Interviewer: How does a nanobody grip a helical surface crowded with charges of both signs, with only scattered hydrophobic side chains between them? That is the problem posed by this site on a phasin domain-containing protein from Gammaproteobacteria.

The target sequence: MNQLNFDQFNQQIEKNLLTPTRDLTVMALDHFEKLAEVQFEAGKAYTDMGVQQLRALLNVRDQKGVQDYVESQQKLAQSVTDRLKGDAEKVVALNQEFTEKAQKAVQQNVTNATKAAQKATSSQKAS

The starting nanobody: EVQLVESGGGVVQPGGSLRLSCVASRIDVGRISMAWYRQTPGNQRDWLATIFKNGSTVYADSVKGRFTVSRDNAKNTVYLQMNSLRPEDTALYYCRDDNGGYWGQGTLVTVSS

Structure prediction before any mutation:
Amino acid sequence: MNQLNFDQFNQQIEKNLLTPTRDLTVMALDHFEKLAEVQFEAGKAYTDMGVQQLRALLNVRDQKGVQDYVESQQKLAQSVTDRLKGDAEKVVALNQEFTEKAQKAVQQNVTNATKAAQKATSSQKAS
Amino acid sequence: EVQLVESGGGVVQPGGSLRLSCVASRIDVGRISMAWYRQTPGNQRDWLATIFKNGSTVYADSVKGRFTVSRDNAKNTVYLQMNSLRPEDTALYYCRDDNGGYWGQGTLVTVSS
């Protein structure tokens, strides 16, 4: 009696509290991993652009080389602008998807817990 | 050198569907983030969708629910399935290696009224 009642209580805590909490935590970790990936890829891209521009500067040897360097700066500005816009849009979209998934998961967990409580109450009355 | 080749563009009617392909060489599409962009004349390239290293995806609001990005690692190919196409989807579509910043040459999609 006491061991079975205690086991049933622990199973309800596991099913209705601990498992949903773990699932939400996994979703949050997956979200963070994607955000980190965007930031690390951006950091690598900006580093590569910087190193490339320094190498290009070192190769300037005449007036044509100066003009070529100026043109590369214009292409760099466009590349940075494209990256900043794209990365900002990705981060916004990732945050929106996480919010939507988290809301759906919470709503489903509340629904399941409500159904489980109703079923348990009905069984107790019948017995 | 990384090379990305887009294909599958064409002319479709509004409400139609197309599937774009991006075949990559000298990179492994399964180990990096890959993305799709589009561009109309005189405008910046607009980000549409990304598939991350772990296979998860994210979409811009303008295409969410209509476009699906996927990949086939064995063929080293990324796909963009475009459904419920609209005239405003008319653009040059680019595949991008987000890790190295490489672009393909693009494939033209025209949604004609």
């Amino acid at each position: 009696m006491n061991q079975l009642n205690f086991d049933q209580f622990n199973q309800q805590i596991e099913k209705n509290l601990l498992t949903p909490t773990r699932d939400l935590t996994v979703m949050a970790l997956d979200h963070f991993e994607k955000l980190a990936e965007v930031q690390f890829e951006a950091g690598k891209a900006y580093t590569d652009m910087g190193v490339q521009q320094l190498r290009a500067l070192l190769n300037v040897r005449d007036q044509k080389g100066v003009q070529d360097y100026v043109e590369s700066q214009q292409k760099l500005a466009q590349s940075v602008t494209d990256r900043l816009k794209g990365d900002a849009e990705k981060v916004v979209a990732l945050n929106q998807e996480f919010t939507e998934k988290a809301q759906k998961a919470v709503q489903q967990n509340v629904t399941n817990a409500t159904k489980a409580a109703q079923k348990a109450t009905s069984s107790q009355k019948a017995s | 050198e990384v090379q990305l080749v887009e294909s599958g563009g064409g002319v479709v009617q509004p409400g139609g569907s197309l599937r774009l392909s991006c075949v990559a060489s000298r990179i492994d599409v399964g180990r990096i983030s890959m993305a799709w962009y589009r561009q109309t004349p005189g405008n910046q390239r607009d980000w549409l969708a990304t598939i991350f290293k772990n296979g998860s995806t994210v979409y811009a609001d303008s295409v969410k629910g209509r476009f699906t990005v996927s990949r086939d690692n064995a063929k080293n190919t990324v796909y963009l399935q475009m459904n419920s196409l609209r005239p405003e989807d008319t653009a040059l579509y680019y595949c991008r290696d987000d890790n190295g910043g490489y672009w393909g040459q693009g494939t033209l999609v025209t949604v004609s009224s």

Designer: It has to cover the nonpolar patches without stranding charges away from water. The structures and binding outcomes we discuss all come from prediction, not measurement. Numbering runs sequentially along each chain, with no antibody scheme. Each variant is built on the best design so far, the reference, and compared with it.

Interviewer: Take F to H at position 52, in the binder's CDR2. How does it fare?

Designer: It is predicted to weaken binding. F52 rests against the target's V38, L94, K34 and E37, whereas with histidine the model cannot place the binder reliably. A smaller, more polar ring probably suits that partly hydrophobic patch less well.

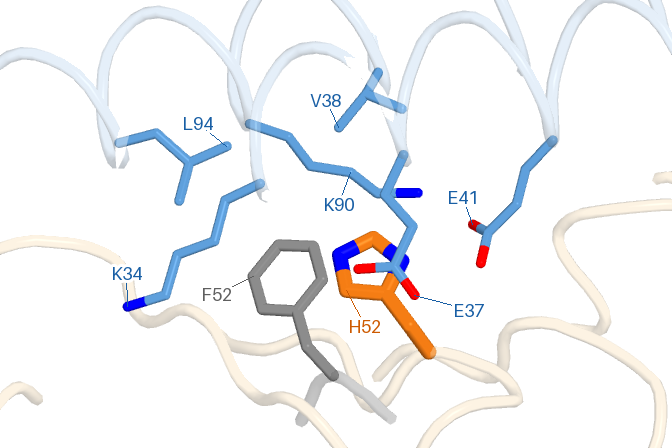
F to H at binder position 52, with the old side chain gray, the new one orange, and target residues including V38 and L94 blue. Only one of the repeated predictions is pictured each time, with dashes for its possible hydrogen bonds; a bond that most other predictions lack is treated as absent in the text.

Interviewer: What about F to L at position 52?

Designer: The prediction is essentially unchanged. Leucine keeps the target's E37 and V38 but gives up L94 and K34, the latter now met by binder S56. Elsewhere, binder D46 loses its salt bridge to target K85, while binder R96 and D98 no longer sit near like charges. These shifts may offset one another. The reference keeps F52.

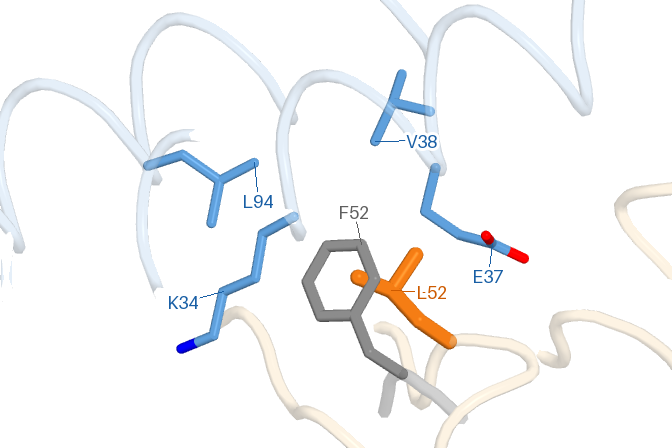
F to L at binder position 52, beside target K34, E37, V38 and L94.

Interviewer: And Y to D at position 59, also in CDR2?

Designer: It comes out level in the prediction. The tyrosine only grazes the target's A93 and E97, and aspartate grazes A93 alone. There seems little to gain or lose at this edge, and the mutation is not kept.

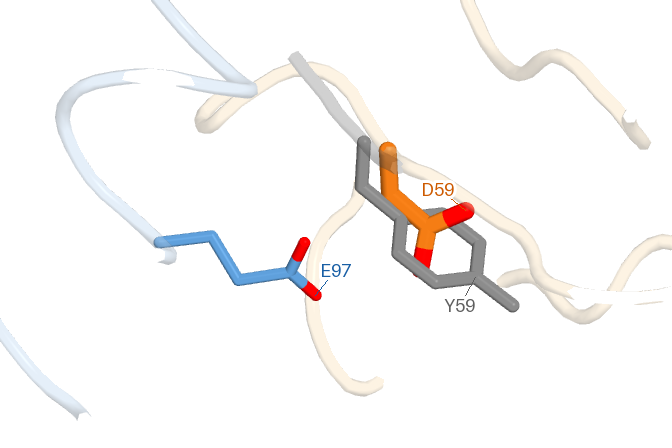
Y to D at binder position 59, near target E97.

Interviewer: What does F to Y at position 52 do?

Designer: That variant comes out behind in the prediction. The contacts of F52 give way to an uncertain binding arrangement. Tyrosine adds only a hydroxyl, so I infer that the patch around target V38 and L94 lacks either room or a hydrogen-bonding partner for it.

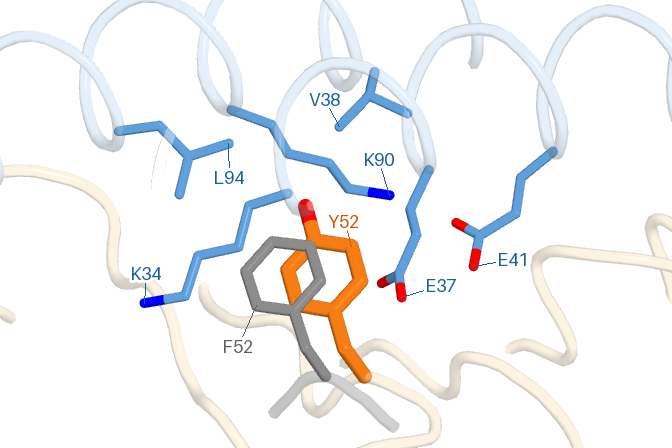
F to Y at binder position 52, among target residues including V38, K90 and L94.

Interviewer: How about F to V at position 52?

Designer: Predicted binding weakens, and no dependable complex emerges. Valine is hydrophobic, but it is short and branches next to the backbone. It may not reach the target surface that phenylalanine covers and leucine partly covers.

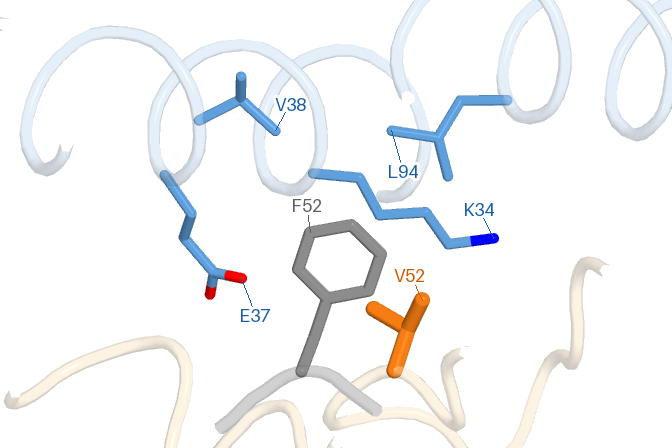
F to V at binder position 52, with target K34, E37, V38 and L94.

Interviewer: In CDR1, what happens with S to D at position 33?

Designer: The mutation is predicted to weaken binding. Serine hydrogen-bonds to the target's E37 and E41, while the aspartate variant has no trustworthy placement. The likely cause is that a hydrogen-bond donor becomes a negative charge facing acidic side chains.

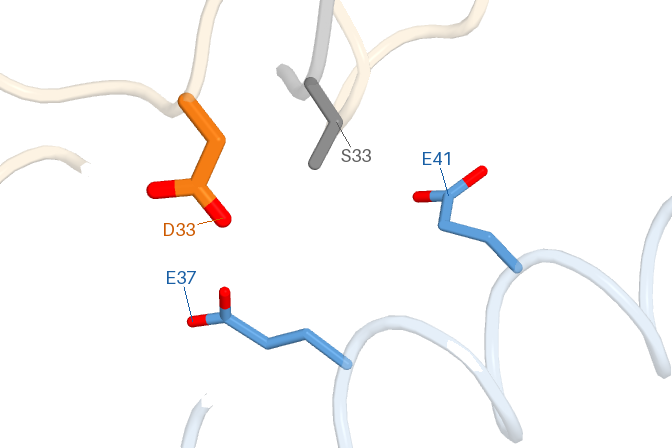
S to D at binder position 33, facing target E37 and E41.

Interviewer: And F to N at position 52?

Designer: It falls behind the reference in the prediction, with the binder's position left in doubt. A small polar amide is presumably a poor substitute for the ring that lay against target V38 and L94.

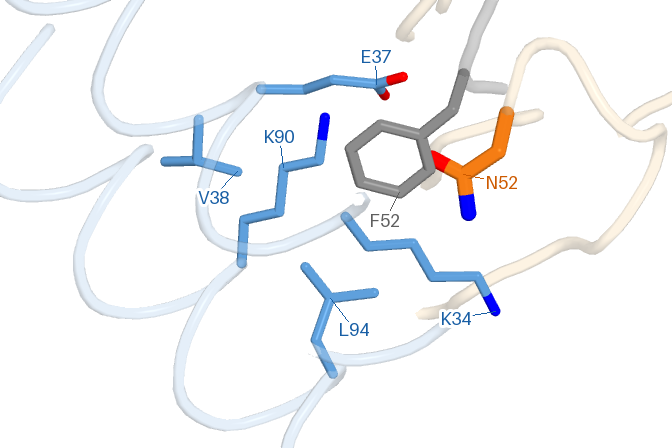
F to N at binder position 52, near target residues including E37, V38 and L94.

Interviewer: What about V to P at position 58, in CDR2?

Designer: Weaker binding is predicted. Valine makes nonpolar contact with the target's A93 and L94, and proline yields no reliable arrangement to compare. Proline removes a backbone NH and restricts the chain, which could distort the strand that presents this side chain.

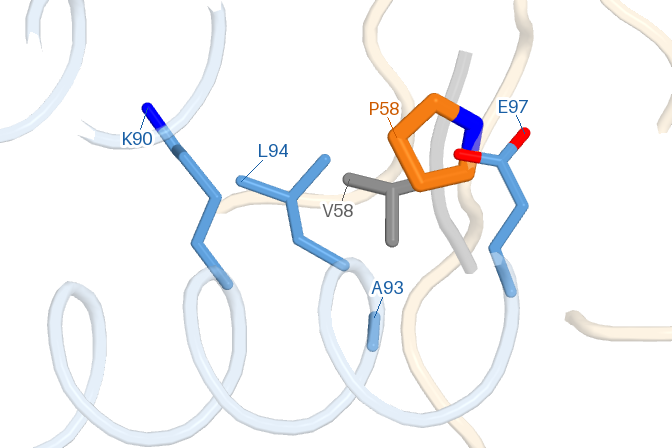
V to P at binder position 58, beside target K90, A93, L94 and E97.

Interviewer: In CDR3, how does D to Y at position 98 fare?

Designer: Predicted binding stays about the same. Aspartate forms a salt bridge with target K90 but lies close to the like-charged E41. Tyrosine gives up both and leans on the target's E37, V38 and K90, while the binder's own Y37 gains a hydrogen bond to K90. It looks like an even trade, and the reference stands.

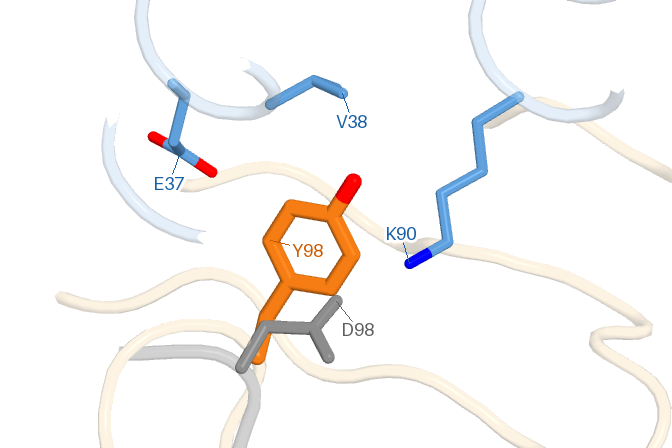
D to Y at binder position 98, with target E37, V38 and K90, and the old binder laid onto the new pose.

Interviewer: What is the result of F to T at position 52?

Designer: Threonine comes out behind in the prediction, without a credible docking. It has valine's short, branched shape plus a hydroxyl, so it probably offers neither the reach nor the nonpolar surface that F52 brings to target V38 and L94.

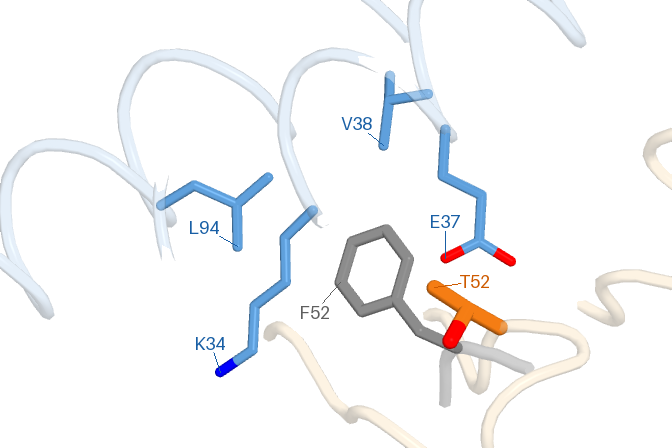
F to T at binder position 52, next to target K34, E37, V38 and L94.

Interviewer: And D to N at position 98?

Designer: That is predicted to weaken binding, and the modelled complex becomes unreliable. A neutral amide cannot keep the salt bridge to target K90. Yet tyrosine loses that bridge at no net cost, so perhaps asparagine simply brings nothing to compensate. The contacts don't settle it.

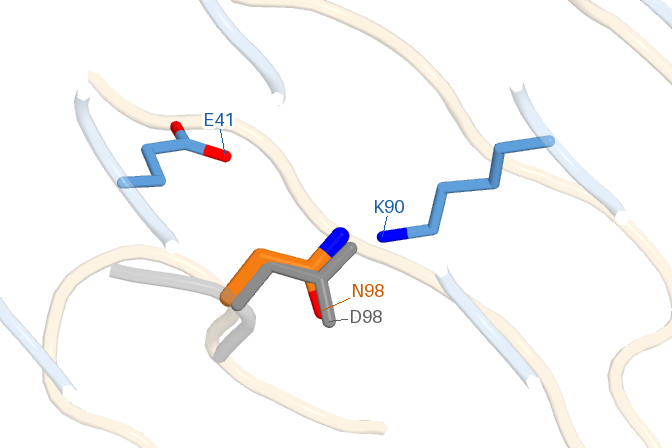
D to N at binder position 98, with target E41 and K90, and the variant laid onto the earlier design's pose.

Interviewer: How does V to D at position 58 compare?

Designer: It trails in the prediction, with no well-defined placement. Where valine meets the target's A93 and L94, aspartate would put a charge against nonpolar groups, with acidic E97 nearby. Together with proline, this suggests the position suits a hydrophobic side chain on an ordinary backbone.

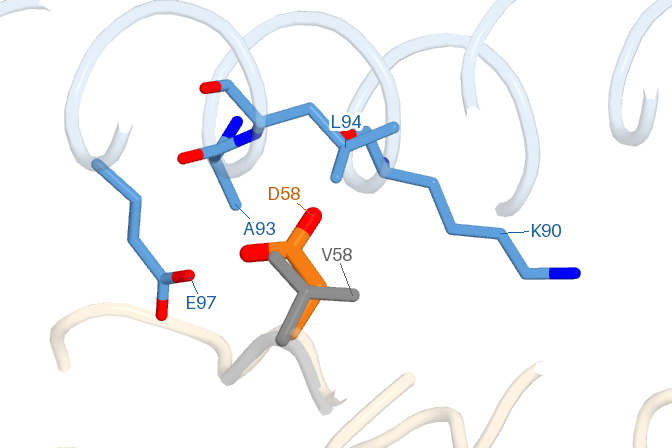
V to D at binder position 58, near target K90, A93, L94 and E97, with the variant laid onto the earlier design's pose.

Interviewer: What about N to G at position 99, in CDR3?

Designer: It is predicted to strengthen binding by a large margin, and this variant becomes the reference. Asparagine only brushes the target's E41 and K44. Glycine's contacts are also faint, though they extend to A45, D48 and R83. The clearer gains are in the binder's framework, where Q44 hydrogen-bonds to target D82, and R45 lies against D82 and forms a salt bridge with it. I infer that the altered loop lets the whole nanobody settle differently.

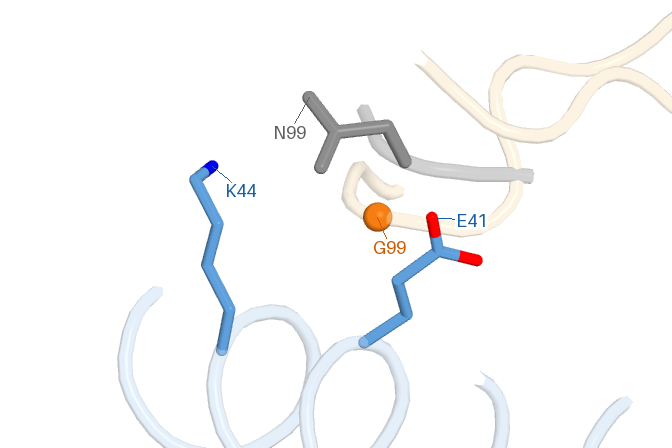
N to G at binder position 99, beside target E41 and K44.

Interviewer: From that reference, what does G to L at position 99 do?

Designer: It roughly ties in the prediction. Leucine replaces glycine's light touches with real contact against the target's E41 and K44, and its backbone hydrogen-bonds to R83. Binder Q44 and R45 give up some contact with target D82 and pick up K85. Binder W47 leaves target G86, and binder D46 nears the like-charged E89. Glycine stays, but small size alone evidently cannot explain its advantage over asparagine.

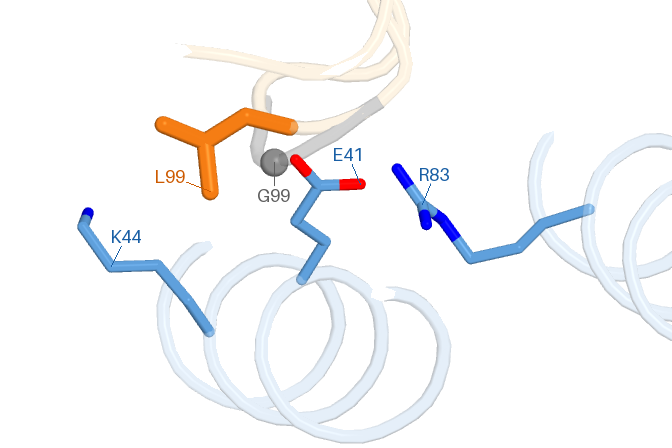
G to L at binder position 99, with target E41, K44 and R83.

Interviewer: And G to E at position 99?

Designer: Glutamate is predicted to weaken binding. It lies against target K44 but makes no salt bridge. As with leucine, binder R45 gains a backbone hydrogen bond to target K85, while the Q44 hydrogen bond and R45 packing with target D82 go, as does binder W47's contact with G86. Glutamate lacks leucine's contacts with target E41 and R83, which may leave those losses unpaid.

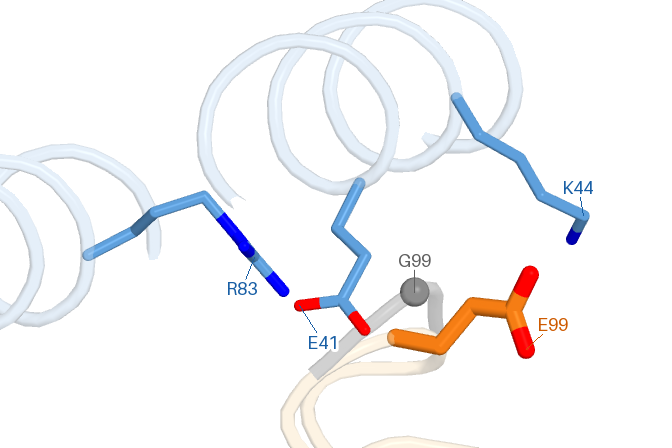
G to E at binder position 99, near target E41, K44 and R83.

Interviewer: How about G to I at position 99?

Designer: It comes out far behind in the prediction. Glycine's light contacts around target E41 and K44 give way to no convincing complex. Since leucine is the same size and is tolerated, I suspect isoleucine's branch beside the backbone hinders the loop's conformation.

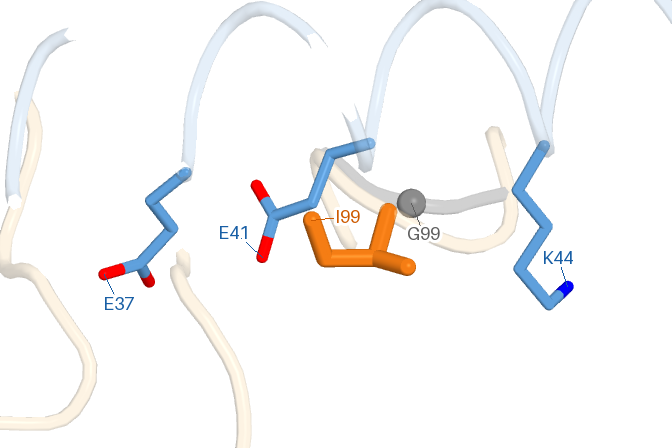
G to I at binder position 99, with target E37, E41 and K44, and the variant laid onto the earlier design's pose.

Interviewer: What happens with D to G at position 98?

Designer: It comes out ahead in the prediction and becomes the reference. Glycine keeps the backbone hydrogen bond that aspartate now makes to target R83, but loses the salt bridge to K90. Binder S33 also loses a hydrogen bond to target E37. These contacts don't explain the gain. Added loop flexibility may help, as mere removal of the charge did not with asparagine, although that variant still had N99.

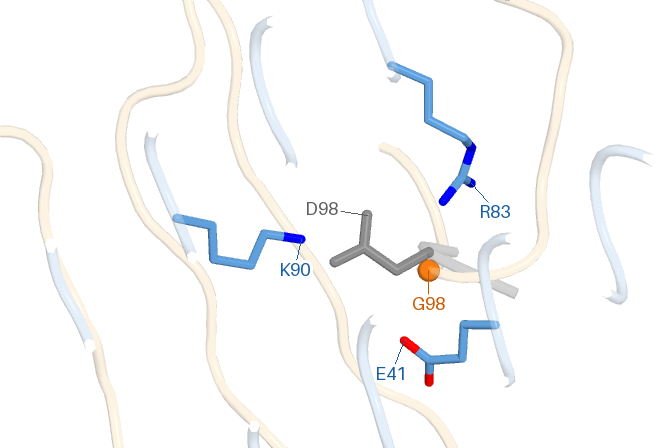
D to G at binder position 98, among target E41, R83 and K90.

Interviewer: Which design is best overall?

Designer: The one carrying N to G at position 99 and D to G at position 98. It comes out far ahead of the start in the prediction, with moderate confidence in the modelled interface.

Its sequence: EVQLVESGGGVVQPGGSLRLSCVASRIDVGRISMAWYRQTPGNQRDWLATIFKNGSTVYADSVKGRFTVSRDNAKNTVYLQMNSLRPEDTALYYCRDGGGGYWGQGTLVTVSS

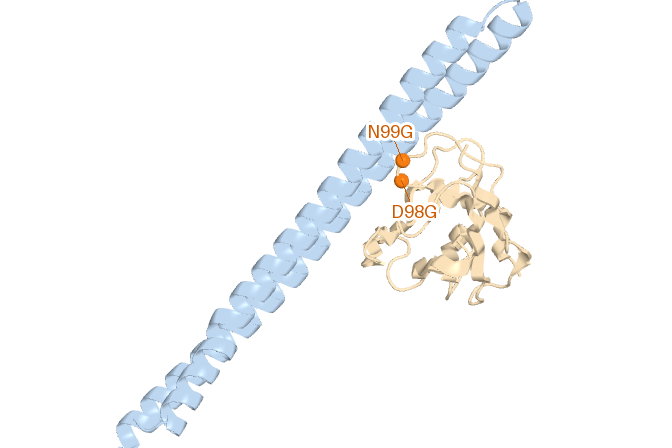
The whole final complex, with the target pale blue, the binder pale orange and the residues that differ from the start as orange spheres.

Interviewer: So what does this target want from a binder?

Designer: The predictions favor hydrophobic side chains in CDR2: phenylalanine or leucine at 52 against target V38, and valine at 58 against A93 and L94. At 33 they favor a neutral hydrogen-bond donor facing the target's acidic E37 and E41. Position 59 seems to matter little.

In CDR3 they favor glycine at 98 and 99, with leucine a comparable option at 99 when 98 is aspartate. That loop's backbone hydrogen-bonds to target R83 and S79, and its Y102 meets M49 and Q52. The framework contributes too, though it was never mutated: R45 and D46 pair with target D82 and K85, and W47 covers G86, E89, K90 and A93.

The predictions argue against short or polar residues at 52, tyrosine included, aspartate at 33 or 58, proline at 58, asparagine at 98 or 99, and glutamate or especially isoleucine at 99.